Student: The target is an ArsR family transcriptional regulator.

Target sequence: MSTSTAEATGEDRLSKTEFRDRLRELPPSAKLVAKVLESDAPLSQGQLADESLLPDRTVRYALNRLEESDLVGSRYSFKDARKQVYYLNC

Starting binder: PSIRELYRELAERFRKLIERLKEKGASESDIELAQFLYEFVEENAEGRGPSPEKLKRFFSIYIEVLREFFLGLAPEEVEAIIEAMEELIRAL

Backbone model:
Amino acid sequence: MSTSTAEATGEDRLSKTEFRDRLRELPPSAKLVAKVLESDAPLSQGQLADESLLPDRTVRYALNRLEESDLVGSRYSFKDARKQVYYLNC
Amino acid sequence: PSIRELYRELAERFRKLIERLKEKGASESDIELAQFLYEFVEENAEGRGPSPEKLKRFFSIYIEVLREFFLGLAPEEVEAIIEAMEELIRAL
């Protein structure tokens, strides 16, 4: 029986193969956002826009697609509880 | 070479990559990604981009994407782009 809990904060991790298979089907913006998170997570939406050089709404769209596929998780920042930060689920 | 000239050469190398990917029968998803990357280069060829420091980080990410998604299908074209990007990064 698994002892890990499946919480919203990244306890449910995908294998690297499953992650890549799902990512391959997503738009280019999602692939870039995933690469930025691989390098520098955890990051807020604003930090992702700054790092990816994508418009804010494009980053939001990319994050929505990544979340729908369970490729990223989020949590609230301890320093600023109004801000979400994102990370990869792999 | 000027920054504009380096961007222009980078854009040309991206066009060659896209043509090679089409010749190799790459997936629509891979072609879409390559075109997305190419469009950014075209938009910044005019010199109205973000700061040099942001561009250096951004192009480092591009190199990782190129290696992961395209090196197997178009190794010569990917290496030519990486060379051009590294030259641009040094000039920025």
């Amino acid at each position: 029986m698994s002892t890990s809990t499946a919480e919203a904060t990244g306890e449910d991790r995908l294998s690297k193969t499953e992650f890549r298979d799902r990512l391959r089907e997503l738009p280019p913006s999602a692939k870039l956002v995933a690469k930025v998170l691989e390098s520098d997570a955890p990051l807020s939406q604003g930090q992702l826009a700054d790092e990816s050089l994508l418009p804010d709404r494009t980053v939001r769209y990319a994050l929505n697609r990544l979340e729908e596929s369970d490729l990223v998780g989020s949590r609230y920042s301890f320093k600023d509880a109004r801000k979400q930060v994102y990370y990869l689920n792999c | 070479p000027s920054i504009r000239e380096l961007y222009r050469e980078l854009a040309e190398r991206f066009r060659k990559l896209i043509e090679r990917l089409k010749e190799k029968g790459a997936s629509e998803s891979d072609i879409e990604l390559a075109q997305f990357l190419y469009e950014f280069v075209e938009e910044n060829a005019e010199g109205r981009g973000p700061s040099p420091e942001k561009l250096k980080r951004f192009f480092s990410i591009y190199i990782e994407v190129l290696r992961e998604f395209f090196l197997g299908l178009a190794p010569e074209e990917v290496e030519a782009i990486i060379e051009a990007m590294e030259e641009l990064i040094r000039a920025l």

The structures and binding effects discussed here are all computed, not measured. What does L55V+F58T+R67Y do to the binder?

Tutor: It is predicted to impair binding. On the binder's third helix, F58 lies against target S52 and L53, while the smaller T58 keeps only L53. V55 loses a marginal touch on that leucine, and position 67 has no steady contact either way. Lost packing may contribute, but no edit is isolated. The start remains the baseline.

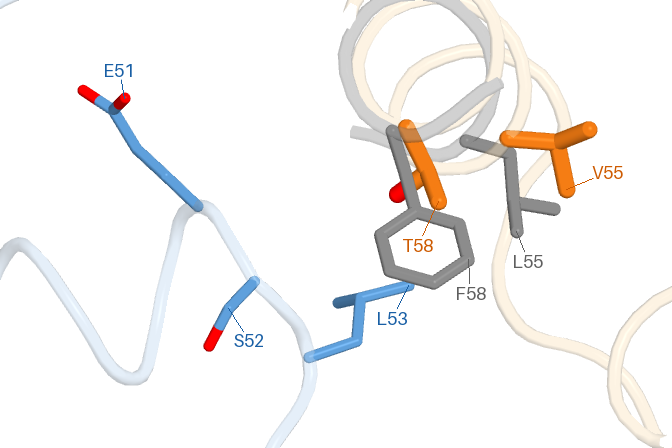
F58T and L55V near target E51, S52 and L53, with old side chains gray, new ones orange and target residues blue. Only one of the repeated predictions is pictured each time, with dashes for its possible hydrogen bonds; some don't hold up in repeat predictions, and the text doesn't count them.

Student: What about E32K+K54Q+E64K?

Tutor: This variant is a better predicted binder and becomes the baseline. In the third helix, K64 trades packing on target K35 for a hydrogen bond to target S39. Q54 gives up a salt bridge to target D50 but stays against L53, and K32, in the second helix, only grazes target P28. Removing two acids may suit a surface bearing E38, D50 and E51, though the credit is shared.

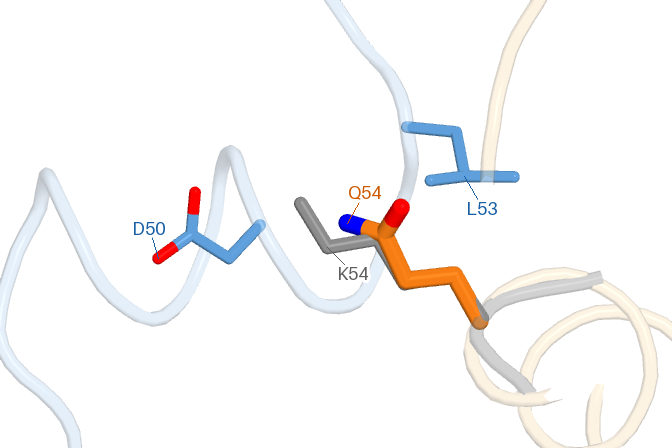
K54Q beside target D50 and L53.

Student: And Q54R+Y62W+K64E?

Tutor: That is computed to be unfavorable, so the baseline stays. Binder R54 adds a hydrogen bond to the backbone of target D50, and W62 rests on target L32 as the tyrosine did. E64, however, loses the bond to target S39 and hardly reaches K35, which may outweigh the gain.

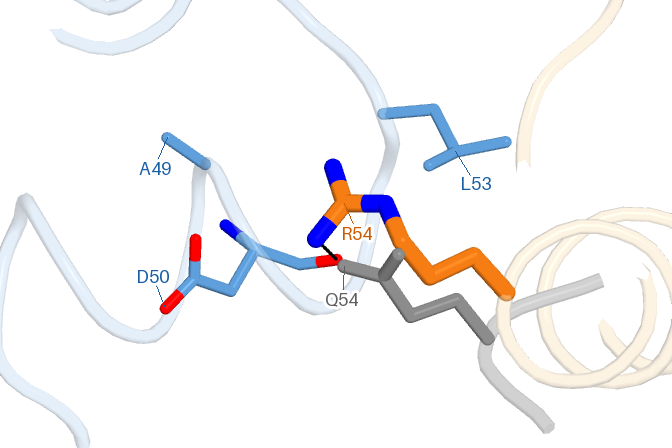
Q54R with target A49, D50 and L53.

Student: How does L33Y+I61T+E68D fare?

Tutor: It is a much poorer predicted binder. Binder E68 forms salt bridges with target R20 and K35, whereas the shorter aspartate reaches only K35 and sits near the like-charged E38. T61 loses isoleucine's contact with target V36. Y33 keeps its packing on target P28 and K31 and adds a backbone hydrogen bond to L32, but the combination is dropped.

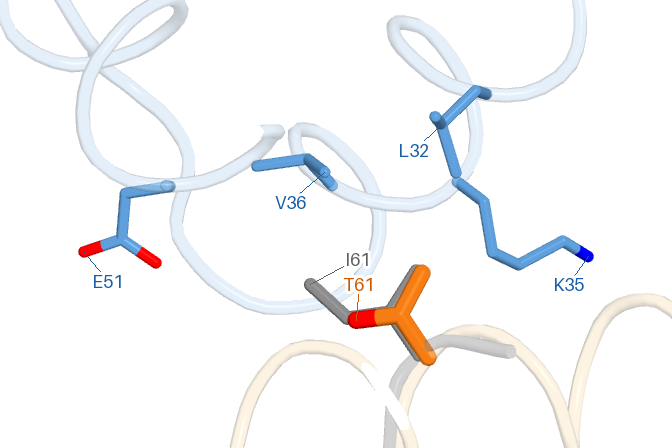
I61T among target L32, K35, V36 and E51.

Student: What happens with F40V+E68R+F69W?

Tutor: Binding is predicted to be strongly impaired. Binder R68 replaces both salt bridges with a positive charge beside target R20, a likely repulsion. V40 scarcely reaches target L53, where phenylalanine packed. W69 adds target R24 to its K31 contact, while binder S29 and L33 each lose a contact. We keep the baseline.

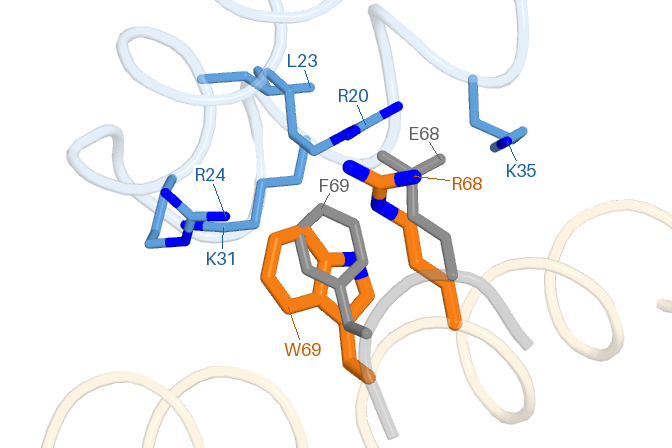
E68R and F69W facing target R20, L23, R24, K31 and K35.

Student: And L33I+F36M+P50F?

Tutor: This is computed to be highly unfavorable and is set aside. In the baseline, binder L33 and F36 meet target P28 from the second helix, and loop residue P50 touches target L53. The variant has no reliably predicted placement, so its contacts cannot tell us which edit matters.

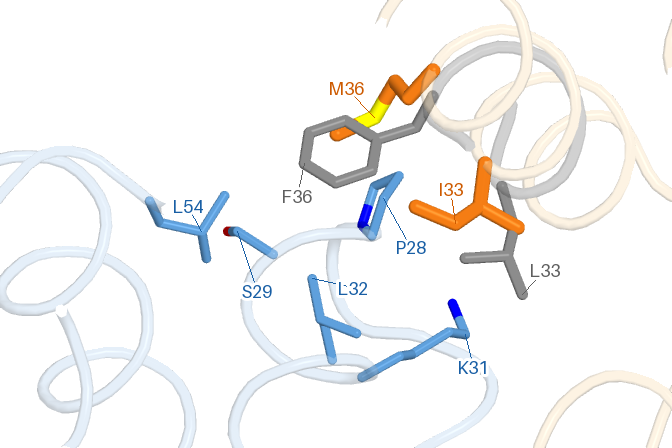
F36M and L33I, overlaid on the earlier design's pose, near target P28, S29, K31, L32 and L54.

Student: What does S29D+F58Q+F69S do?

Tutor: It gives a far poorer predicted binder, in a shifted pose, and is not kept. Binder S29 had hydrogen bonded to target K31 and the R24 backbone; D29 instead finds target Y61 and R65. Q58 bonds to the backbone of target E51, and S69 moves from target K31 to P28. Binder F36 leaves P28. Losing the ring at 69 may help unseat the binder.

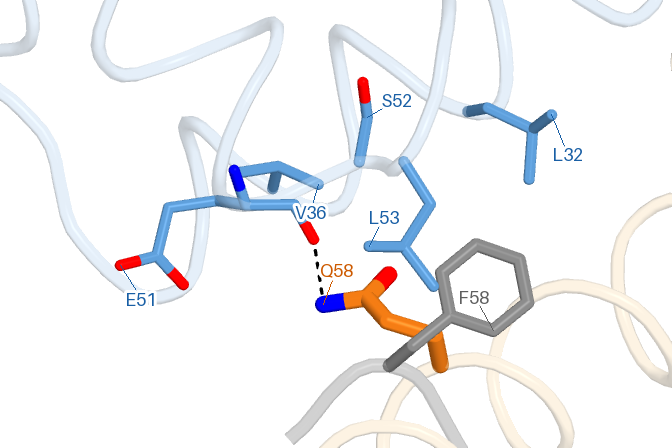
F58Q with target L32, V36, E51, S52 and L53.

Student: What about L33F+F58V+F69P?

Tutor: It is predicted to impair binding severely, so the baseline holds. The pose moves: binder F33 leaves target K31 for S29, L32 and L54, while keeping P28. V58 loses target L32, P69 hardly meets K31, and binder S29 loses both hydrogen bonds. Proline may also disturb the third helix, since it lacks a backbone hydrogen bond donor.

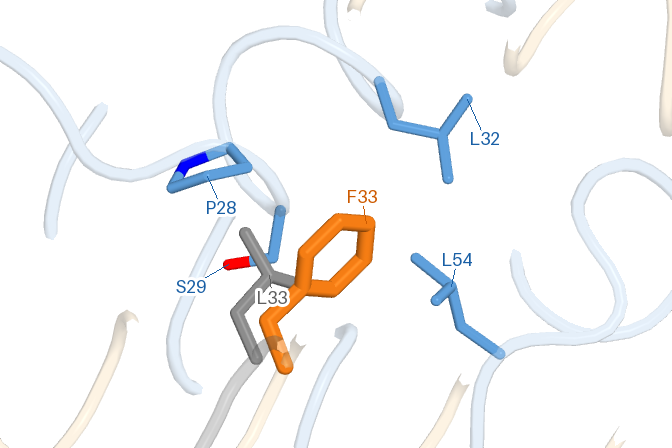
L33F near target P28, S29, L32 and L54, with the old binder overlaid on the new pose.

Student: And F36D alone?

Tutor: That edit is computed to be very unfavorable and is rejected. The binder's phenylalanine covers target P28, S29 and L54, while aspartate just brushes P28. This largely nonpolar patch apparently needs hydrophobic bulk and offers little to compensate a charge.

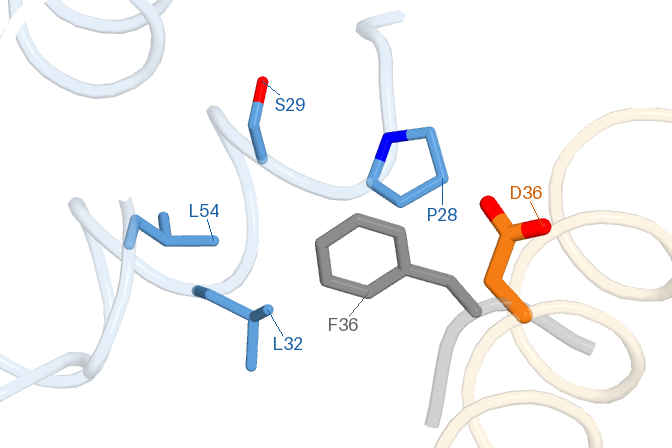
F36D opposite target P28, S29, L32 and L54.

Student: What does F69W do by itself?

Tutor: It is predicted to improve binding and becomes the baseline. Binder F69 touches only target K31, but the larger indole spreads over R20, L23, R24 and K31. Arginine and lysine have long carbon stems that a ring can lie against, which probably explains the gain. Binder K64 also picks up target K35, though binder S29 loses its K31 bond. The earlier setback with this tryptophan therefore points to E68R, F40V or both.

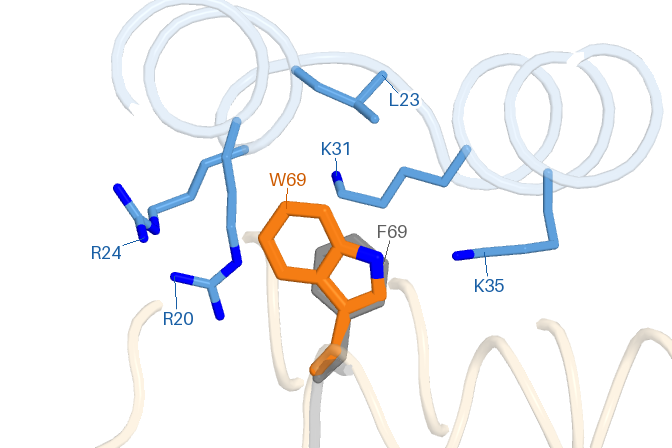
F69W with target R20, L23, R24, K31 and K35.

Student: How about L33K+F58M+E68Q?

Tutor: This variant is a much poorer predicted binder and is discarded. Neutral Q68 keeps a hydrogen bond to target K35, but loses both salt bridges and a backbone hydrogen bond with R20. Binder K33 retains leucine's contacts, yet puts a positive charge near target K31. M58 loses target S52, and binder K64 lets go of target K35 and S39. Charge mismatch is a plausible contributor.

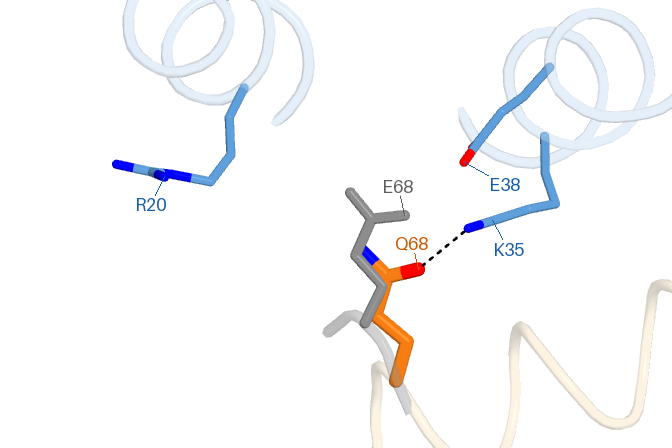
E68Q near target R20, K35 and E38.

Student: And F40M+R57N+F58T?

Tutor: Together they are computed to be favorable, giving a new baseline. Flexible M40, in the second helix, reaches target L54 as well as L53. T58 gives up target S52 but keeps L53 and hydrogen bonds to the E51 backbone. N57 loses arginine's salt bridges to target D40 and E51, so those appear dispensable here. F58T also appeared in a poorer variant, without that hydrogen bond, so its value may depend on its neighbors.

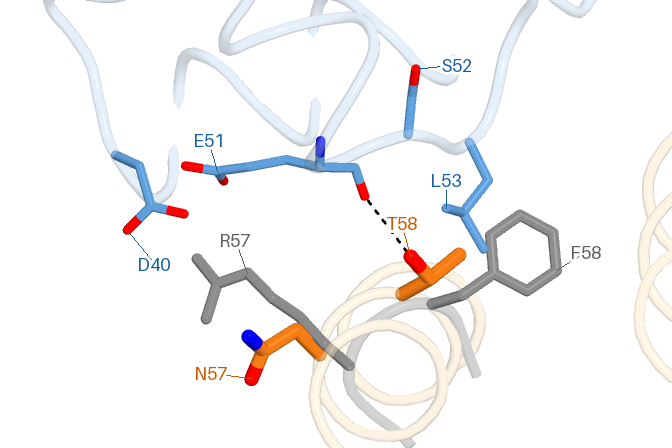
F58T and R57N beside target D40, E51, S52 and L53.

Student: What does I61L change?

Tutor: Predicted binding is essentially unchanged, and isoleucine stays. Binder L61 adds target L32 and V36 to the K35 contact, but M40 loses target L53 and T58 loses its hydrogen bond. The gains and losses may cancel.

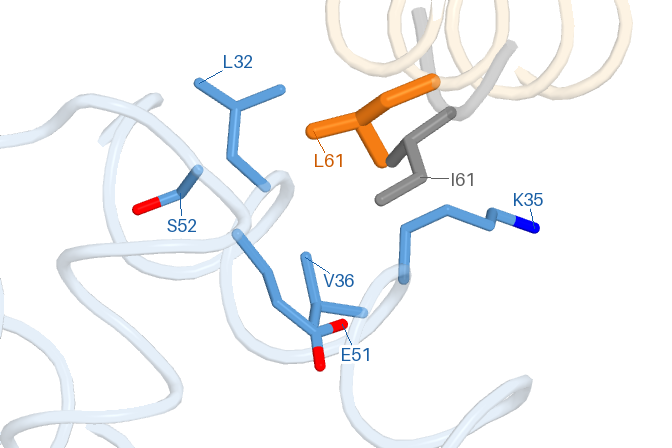
I61L among target L32, K35, V36, E51 and S52.

Student: And S29D+Y62W+R67Y?

Tutor: It is computed to be about neutral, so the baseline stands. Binder D29 exchanges serine's two hydrogen bonds for packing on target R24. W62 only skims target L32, while binder F36 and L37 gain contact with it, perhaps compensating. Y67, like the arginine, makes no lasting contact. S29D is tolerated here, which suggests it did not cause the earlier shift alone.

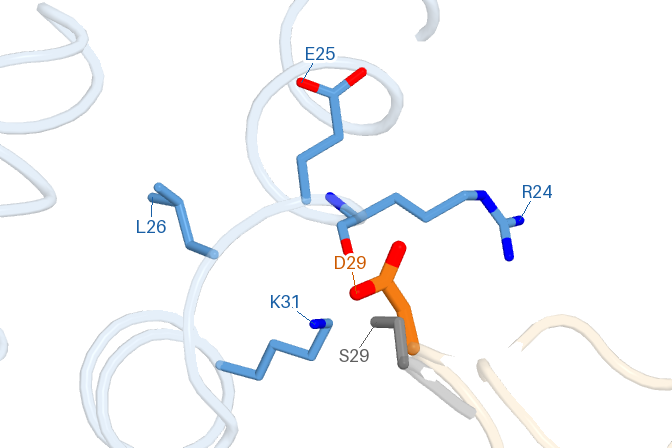
S29D near target R24, E25, L26 and K31.

Student: What about L33F+Y62W+K64E?

Tutor: It is predicted to impair binding greatly and is not adopted. Binder F33 still meets target P28 and K31, W62 makes little contact with L32, and E64 keeps K35 but loses the S39 bond. Binder S29 and E68 each lose a hydrogen bond too. Since Y62W was tolerated in the previous variant, L33F and K64E are likelier causes, though the contacts hardly explain so large a drop.

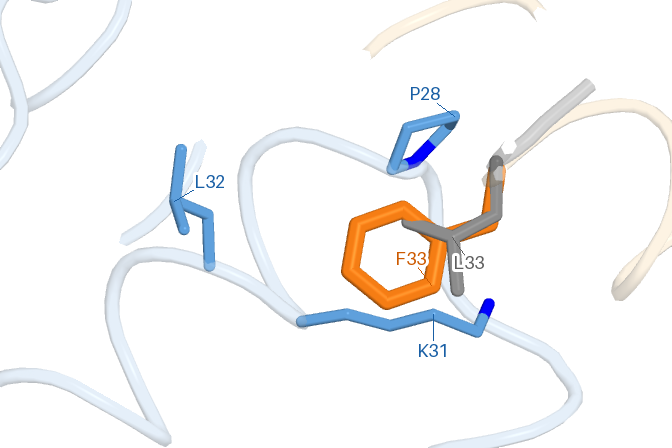
L33F against target P28, K31 and L32.

Student: And I31V+L33F+W69T?

Tutor: That is a far poorer predicted binder, with a displaced pose, so the baseline remains. Binder T69 abandons tryptophan's four partners for target P28. F33 leaves target K31 for S29 and L32, while binder F36 comes off P28. Position 31 has no steady contact before or after. L33F caused no shift when W69 was present, suggesting that the ring helps hold the binder in place.

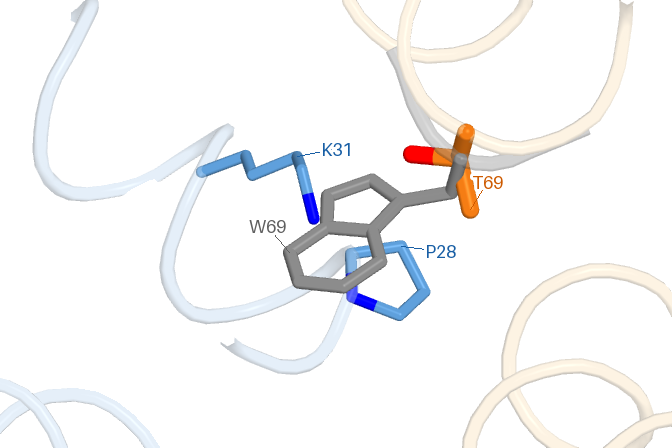
W69T near target P28 and K31, with the old binder overlaid on the new pose.

Student: Which design is best overall?

Tutor: The one carrying E32K+F40M+K54Q+R57N+F58T+E64K+F69W. It is a far better predicted binder than the start, with a confidently modelled interface.

Final binder: PSIRELYRELAERFRKLIERLKEKGASESDIKLAQFLYEMVEENAEGRGPSPEQLKNTFSIYIKVLREWFLGLAPEEVEAIIEAMEELIRAL

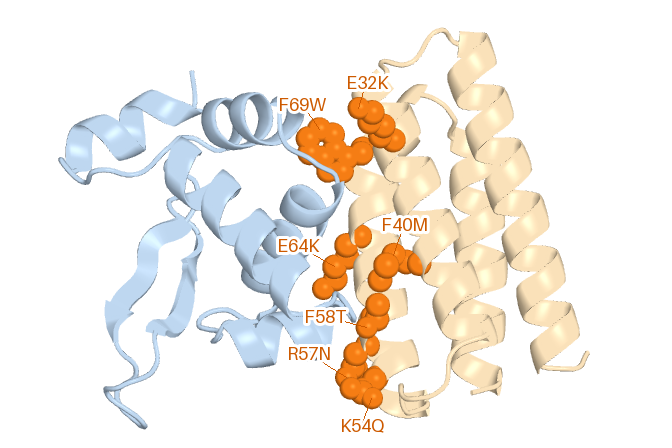
The final complex, with the target pale blue, the binder pale orange and side chains that differ from the start as orange spheres.

Student: What does this target want from a binder?

Tutor: The predictions favor two aromatic anchors, each supported by a single edit: F36 on the target's P28 and L54 patch, and W69 across target R20, L23, R24 and K31. They also favor E68 bridging target R20 and K35, L33 against P28 and K31, and K64 reaching S39, although those positions only changed in combinations.

Around target L53, the favored binder set is M40, P50, Q54 and T58, combining nonpolar packing with a backbone hydrogen bond, and it does without the original salt bridges there. Binder position 61 accepts isoleucine or leucine, alongside V65 on target K35, while 29, 62 and 67 show some latitude.

The predictions argue against an acid at binder position 36 and small residues at 69, which always accompany a shifted pose. More tentatively, they argue against replacing L33, returning 64 to glutamate, or shortening, neutralizing or reversing the charge of E68.